The target was a Propionibacteriaceae protein of the polyketide cyclase / dehydrase and lipid transport family.

Target sequence: MSLRLEVSRTLRAAPQRVWAELVDWPRQDLWIPFTHVRATSDRTRGLGVRVAALSGFRLGPVPVGLLDRFVITGWTPPVEAVDGGPAELAVLHLGPYFTGEGSFKVHDDPAGCRLVCTEVFTLPGGTERLLRPALPLMRRGFAASLETLAGIVEGPEGADAGGLRSAAA

Starting antibody Fv, numbered sequentially along each chain: VH: QVQLQQSGPELVRPGASVKISCKASGYTFTSQFINWVKQRPGQGLEWIGWILPSTGVTKYNEKFKGKATLTVDKSSSTAFMQLSSLTSEDSAVYFCATQYGSALVYWGQGTTVTVSS VL: DIVMTQAAFSNPVTLGTSASISCRSSKSLLSESGLTYLYWYLQRPGQSPQLLIYRVSNRYSGVPDRFSGSGSGTDFALRISRVEAEDVGVYYCGQSLTSPRTFGTGTKLELK

Computed backbone of the complex, before any changes:
């Protein structure tokens, strides 16, 4: 029926820092390849925000643009997460190509946090089943995007002990 | 301590290509973007692009697409930038730099490329 | 692309007095998440650039407290109190809000 993809990564960054990048729609362009992400509603934060992502690539000589419209259906920033529950950004994909549910969950972890990305989707005419053999490759692509995000958020900009200055103990 | 050691000066002819190296030490090479920056006398700094060594993923300033090609060799902790179809406009000092967060924190010493007619 | 504008020279200053360097961006550098992605770099003669200030006002590790950054939106400033001879060089502001990352053309700090 639908396809499910789940990837996760431990990030050496505060949950709040990771959340800031997840909900900054234009900055998602920095870690999601070939994609431009913009809010399309007046508000840009919270439940009911509408977002569009447009991915551009080529299949042989044919230029292809894939539009993914979604609405925010879950909004739990790290400051509002309680009782050890994760921060959550949840979305509903509205089409025209991808429909289904997605989420980012940011769990506490001793190293910083653990980000879990889940997508459960269908394509027009049930054609998502044709993608099933490619799921391992798609999973690797999602993992590479999370690795790029890790590169953006890990390591403090103000690092001293990272080797710029050797300080005697 | 983080160090970025770049290859030495290059004197090249128009139309040729050049490949600049940037050897990293003192940190986990695969976890940090390597950015490349061009500096011409009197014209300041221009960002060329970055590469994430763990995945080989790149992002380029559109101005340098087709001009610059970024690669890495993980086994030697070395990043490379190849400049193709050189013209006098490519004569500059080129820096590699590590990115932490959104800042360029550790910089190589620079590599001077001179394209002579 | 976001254009970063700086004057080519600062007002000349005497050692031990203060200097101020301005930077303007063609678009607000405030992100939707509330962070402002403005950075200051110093390039001393014959050296590579070095990070001084990240995200407007945060001094990088080891940067003396006589350096301070301020501003918001599109207008930013770097202030140097008690200028020392080793502060001579070219100061660049840069933005990392959007790709491509862009820099100002640099402001040369001049001493009397």

Every structure and outcome here was predicted by computation, with nothing measured at the bench.

## Mutant 1

The substitutions were light-chain S33W and Y37Q, both in CDR-L1. Ser33 had touched target Ala20 and hydrogen-bonded to Asp24, while Tyr37 had hydrogen-bonded to target Glu21 and rested against Arg27.

Predicted affinity fell sharply from the starting design, the initial reference. No reliable complex emerged. Tryptophan may have crowded the serine's small site, and glutamine lacked tyrosine's reach and flat ring.

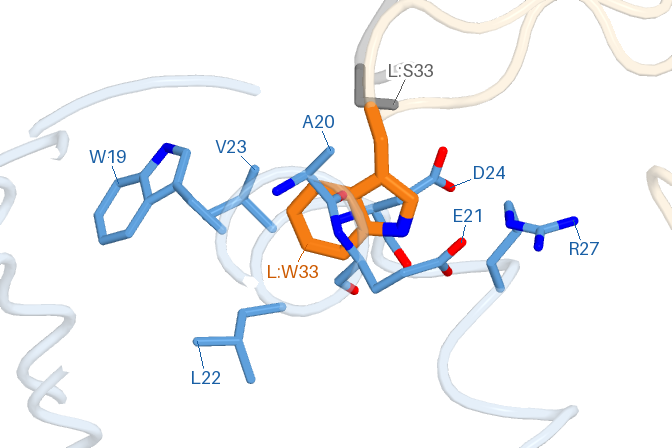
Light-chain S33W overlaid on the reference pose near target Ala20 and Asp24, with the old side chain gray, the new one orange and target residues blue. Each close-up shows one of several predicted models, with close polar atoms joined by dashes; the text follows the consensus of the predictions, so the two can differ.

## Mutant 2

Heavy-chain F33L was paired with light-chain Y37L. Phe33, in CDR-H1, had covered Thr148, Gly151 and Ile152 on a target helix, and Tyr37 had met target Glu21 and Arg27.

The result was a large fall in predicted affinity, with no dependable binding arrangement. Leucine kept hydrophobic character but probably could not replace an aromatic face at one or both sites, and it offered Glu21 no hydroxyl.

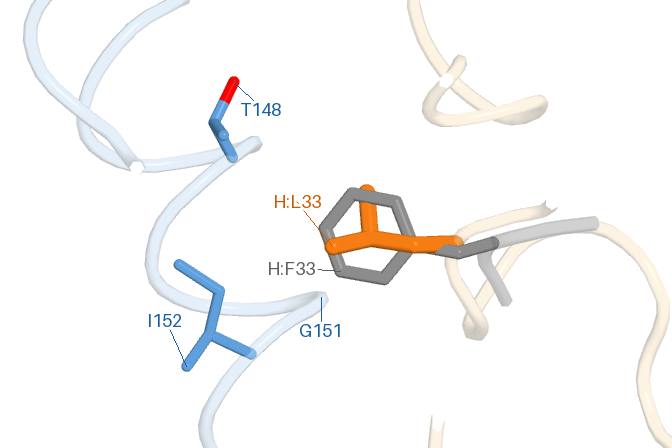
Heavy-chain F33L beside target Thr148, Gly151 and Ile152.

## Mutant 3

Heavy-chain Y106V replaced a CDR-H3 residue that had grazed target Leu164. Light-chain R55H replaced a CDR-L2 arginine that had formed a salt bridge with target Glu157.

Predicted affinity fell. Val106 had no stable target contact, and His55 touched Glu157 without a salt bridge, as expected of a shorter, mostly neutral side chain. The antibody also shifted, gaining contacts with target Arg17, Arg27 and Glu154 but losing those with Gly158, so the missing charge pair was only one possible cause.

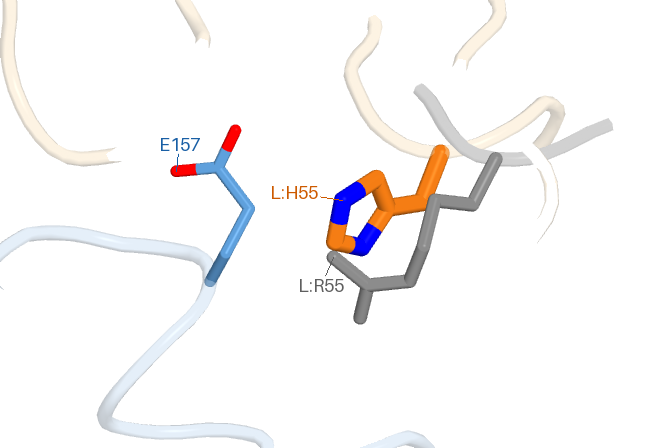
Light-chain R55H beside target Glu157.

## Mutant 4

This mutant combined heavy-chain A103S with light-chain S31Q. Ala103, in CDR-H3, had only brushed target Glu157, whereas Ser31, in CDR-L1, had hydrogen-bonded to target Asp24.

Predicted affinity fell steeply, and the antibody could not be placed reliably. Glutamine can donate hydrogen bonds, but it may have been too long for this close approach.

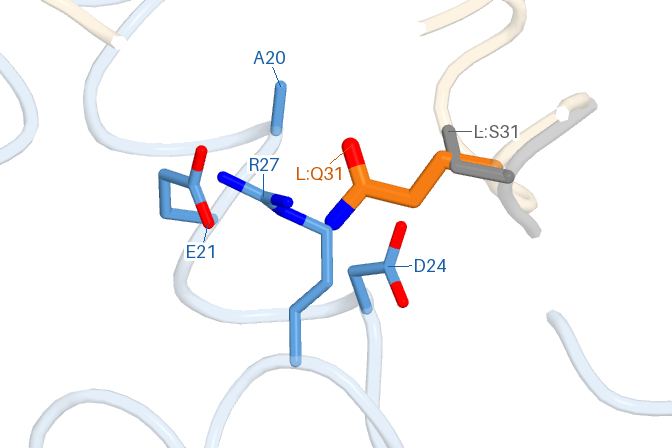
Light-chain S31Q overlaid on the reference pose near target Asp24 and Arg27.

## Mutant 5

Light-chain S33K and R55K changed the serine beside target Ala20 and Asp24 and the arginine paired with target Glu157.

With the two lysines, predicted affinity fell far below the reference, and no convincing complex formed. Both sites faced acidic residues, suggesting that complementary charge could not make up for altered size or hydrogen-bond geometry.

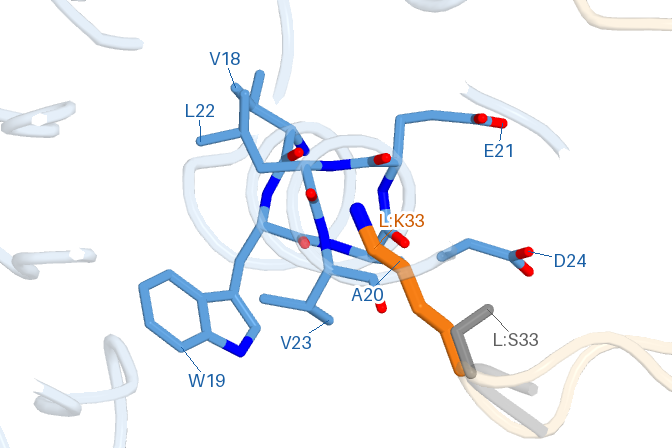
Light-chain S33K overlaid on the reference pose near target Ala20, Glu21 and Asp24.

## Mutant 6

The substitutions were heavy-chain V57I in CDR-H2 and Y100S in CDR-H3. Val57 had skimmed target Thr148, and Tyr100 had lightly met target Gly155, Pro156 and Glu157.

Predicted affinity rose, and this mutant became the reference. Ile57 reached target Ala144, Ser100 sat against Pro156, and heavy-chain Gly101 gained a backbone-to-backbone hydrogen bond with target Glu154. Removing a bulky, little-used ring may have let the loop settle, though the larger isoleucine could also have contributed.

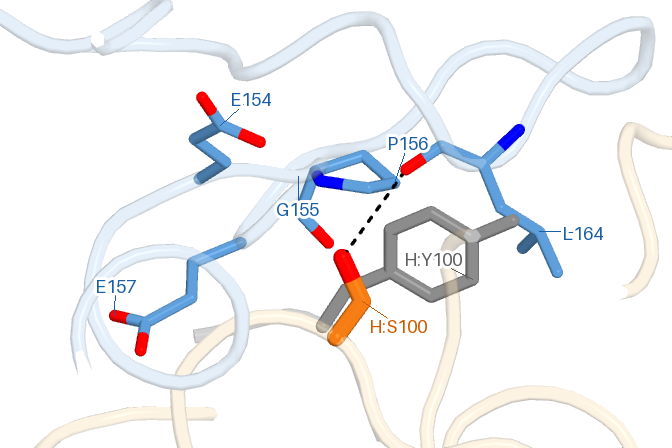
Heavy-chain Y100S beside target Glu154, Gly155, Pro156 and Glu157.

## Mutant 7

Light-chain S31D and L35I both lay in CDR-L1, where Ser31 had hydrogen-bonded to target Asp24 and Leu35 had leaned on target Arg17.

A steep fall in predicted affinity followed, leaving no trustworthy pose. Asp31 would have put a negative charge beside Asp24, a plausible source of repulsion. Isoleucine's branching near the backbone may also have disturbed the loop.

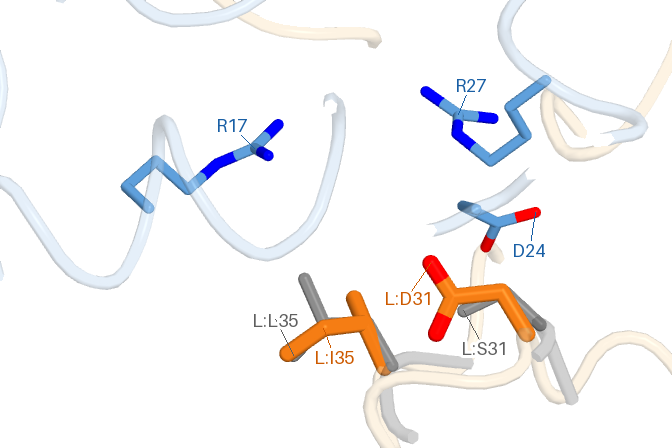
Light-chain L35I and S31D overlaid on the reference pose near target Arg17, Asp24 and Arg27.

## Mutant 8

Heavy-chain G101V accompanied light-chain E32D. Gly101 had bonded to the backbone of target Glu154. Glu32 had made backbone hydrogen bonds with target Asp24 and Arg45 and touched Pro26 and Thr44, with its negative charge close to Asp24.

Predicted affinity fell a long way, and the binding mode became uncertain. Valine may have strained a backbone shape suited to glycine, while aspartate kept the unfavorable charge on a shorter side chain.

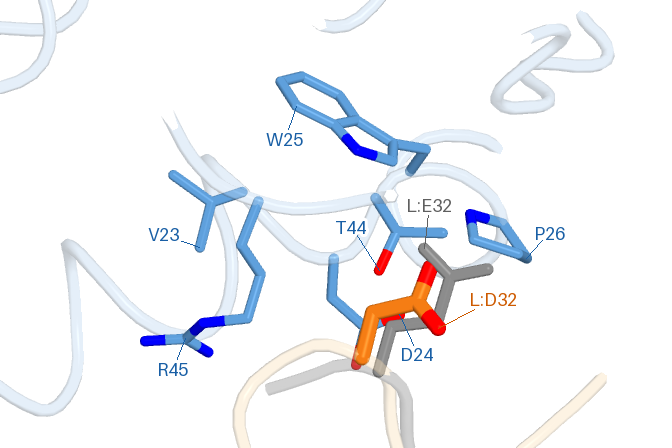
Light-chain E32D beside target Asp24, Pro26, Thr44 and Arg45.

## Mutant 9

Heavy-chain S102T was combined with light-chain E32Q. Ser102, in CDR-H3, had made a backbone hydrogen bond with target Glu157, and Glu32 had sat among target Asp24, Pro26, Thr44 and Arg45.

The pair raised predicted affinity and was carried into the new reference. Gln32 preserved glutamate's contacts without the like charge near Asp24. Thr102 added a side-chain hydrogen bond to Glu157, and light-chain Tyr37 gained one to target Arg27. Reduced repulsion, extra bonding or both could explain the rise.

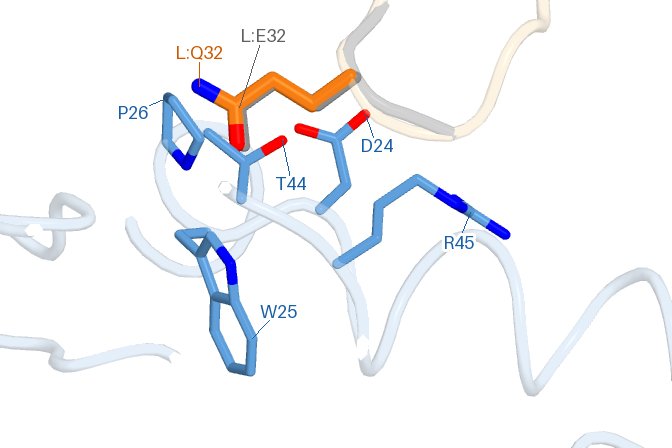
Light-chain E32Q beside target Asp24, Pro26, Thr44 and Arg45.

## Mutant 10

Heavy-chain I57L came with light-chain S99T in CDR-L3. In the reference, Ile57 had only grazed target Ala144 and Thr148, as Ser99 had target Leu30.

Predicted affinity was essentially unchanged, so the reference stayed. Leu57 rested on Ala144, while Thr99 remained marginal. New contacts elsewhere, with target Asp29 and Pro156, brought no evident benefit. These peripheral positions seemed to tolerate conservative changes.

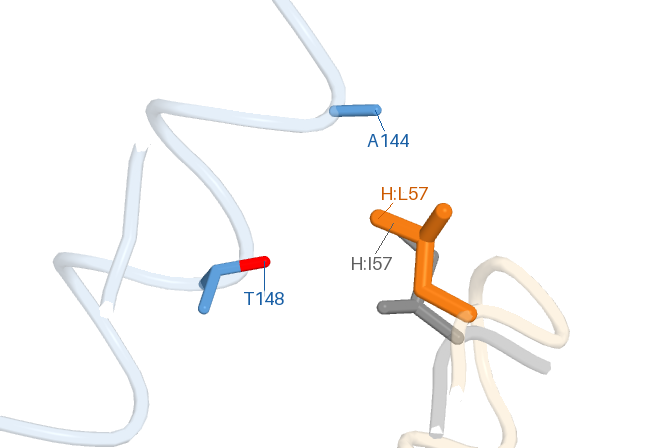
Heavy-chain I57L beside target Ala144 and Thr148.

## Mutant 11

This mutant carried heavy-chain T55L and light-chain S31Y. Thr55, in CDR-H2, had lain against target Ala144 and Glu147, and Ser31 had hydrogen-bonded to target Asp24.

Predicted affinity fell heavily, and no credible complex remained. Tyrosine probably held its hydroxyl too far out to replace serine's, although leucine beside the charged Glu147 could also have been costly.

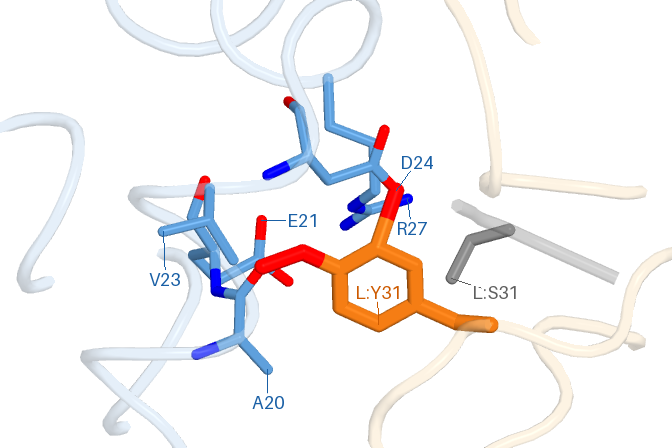
Light-chain S31Y beside target Glu21, Asp24 and Arg27.

## Mutant 12

Heavy-chain G101I and T102V altered neighbors in CDR-H3 that had hydrogen-bonded to target Glu154 and Glu157, respectively.

The fall in predicted affinity was large. The antibody shifted and those bonds disappeared. Ile101 lay against target Arg17, Gly155 and Glu157, Val102 made only glancing contacts, and light-chain Leu35 lost its hold on target Arg17. The new contacts apparently did not compensate for the lost polar pairing.

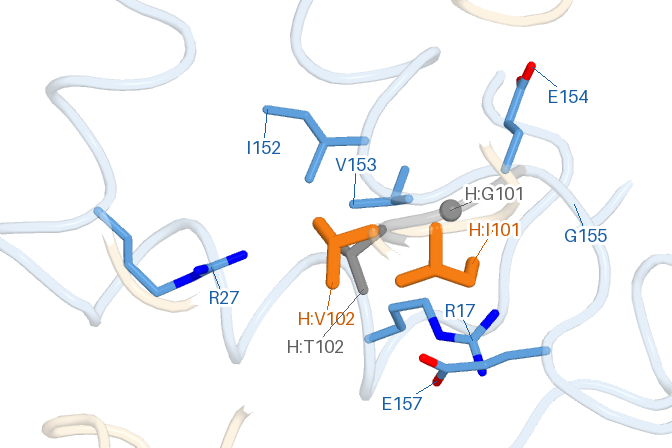
Heavy-chain G101I and T102V beside target Arg17, Arg27, Glu154 and Glu157.

## Mutant 13

Light-chain Y37K and N58Y were made together. Tyr37 had hydrogen-bonded to target Glu21 and Arg27, while Asn58, in CDR-L2, had scarcely reached target Asp160.

Predicted affinity fell sharply, with no reliable pose to inspect. Lysine might have suited Glu21, but it removed the ring lying against Arg27 and could have repelled that arginine.

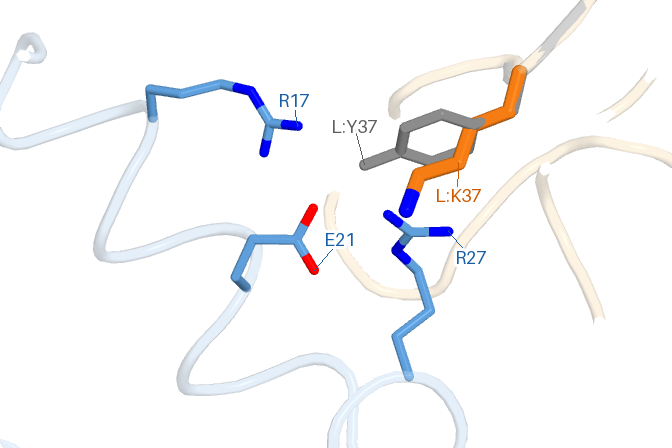
Light-chain Y37K overlaid on the reference pose near target Arg17, Glu21 and Arg27.

## Mutant 14

Heavy-chain S100T and V105D both lay in CDR-H3. Ser100 had lightly touched the target from Glu154 to Glu157, and Val105 had made no persistent contact.

Predicted affinity held about level, and the reference was retained. Thr100 still only skimmed the target and Asp105 did not engage it, which probably explained the tolerance.

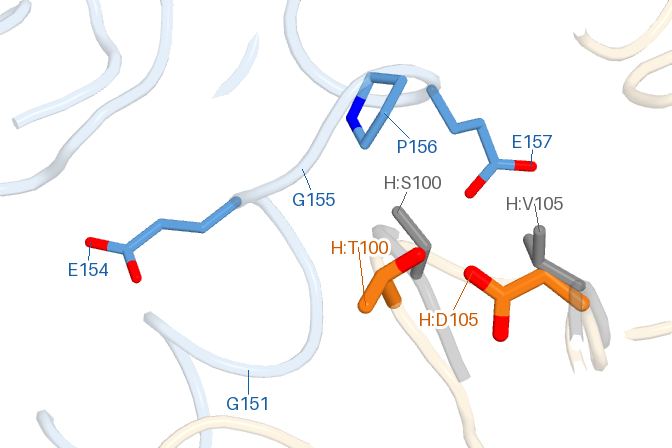
Heavy-chain S100T and V105D with target Gly151 and Glu154 through Glu157.

## Mutant 15

Heavy-chain V105D was paired with light-chain S96W in CDR-L3. Val105 had lacked a lasting target contact, and Ser96 had made a backbone hydrogen bond with target Arg27.

Predicted affinity rose, and both substitutions were kept. Trp96 retained the backbone bond and reached target Leu30 and Ile152, while light-chain Tyr54 gained contact with target Pro156. Covering that hydrophobic patch was the likelier cause, since Asp105 still made no steady contact, but tryptophan was not tested alone.

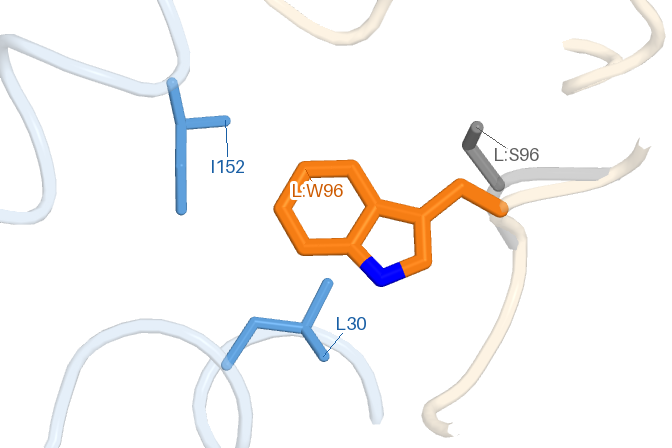
Light-chain S96W beside target Leu30 and Ile152.

## What the predictions favored

Mutant 15 was the best design, with predicted affinity far above the start. It carried heavy-chain V57I, Y100S, S102T and V105D, and light-chain E32Q and S96W.

Final sequence: VH: QVQLQQSGPELVRPGASVKISCKASGYTFTSQFINWVKQRPGQGLEWIGWILPSTGITKYNEKFKGKATLTVDKSSSTAFMQLSSLTSEDSAVYFCATQSGTALDYWGQGTTVTVSS VL: DIVMTQAAFSNPVTLGTSASISCRSSKSLLSQSGLTYLYWYLQRPGQSPQLLIYRVSNRYSGVPDRFSGSGSGTDFALRISRVEAEDVGVYYCGQWLTSPRTFGTGTKLELK

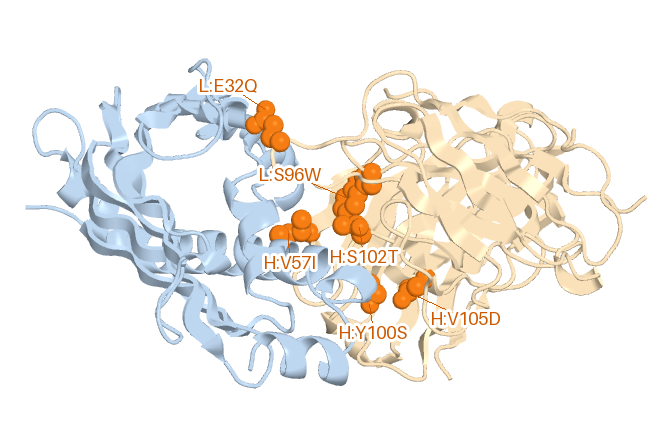
The final complex, with the target pale blue, the antibody pale orange and side chains that differ from the start as orange spheres.

Because substitutions came in pairs, preferences at single positions remained inferences. Around target Asp24, the predictions favored small hydrogen-bonding serines at light-chain 31 and 33, with neutral glutamine between them. They favored aromatic residues against the target's helices: light-chain Tyr37 at Glu21 and Arg27, light-chain Trp96 at Leu30 and Ile152, and heavy-chain Phe33 at Thr148, Gly151 and Ile152. Along target Glu154 to Glu157, they preferred serine or threonine at heavy-chain 100, followed by Gly101 and Thr102, with light-chain Arg55 nearby.

The changes to avoid, by these predictions, were bulky or acidic side chains close to target Asp24, branched replacements for heavy-chain Gly101, loss of polar partners for target Glu157, and removal of the rings at heavy-chain 33 and light-chain 37.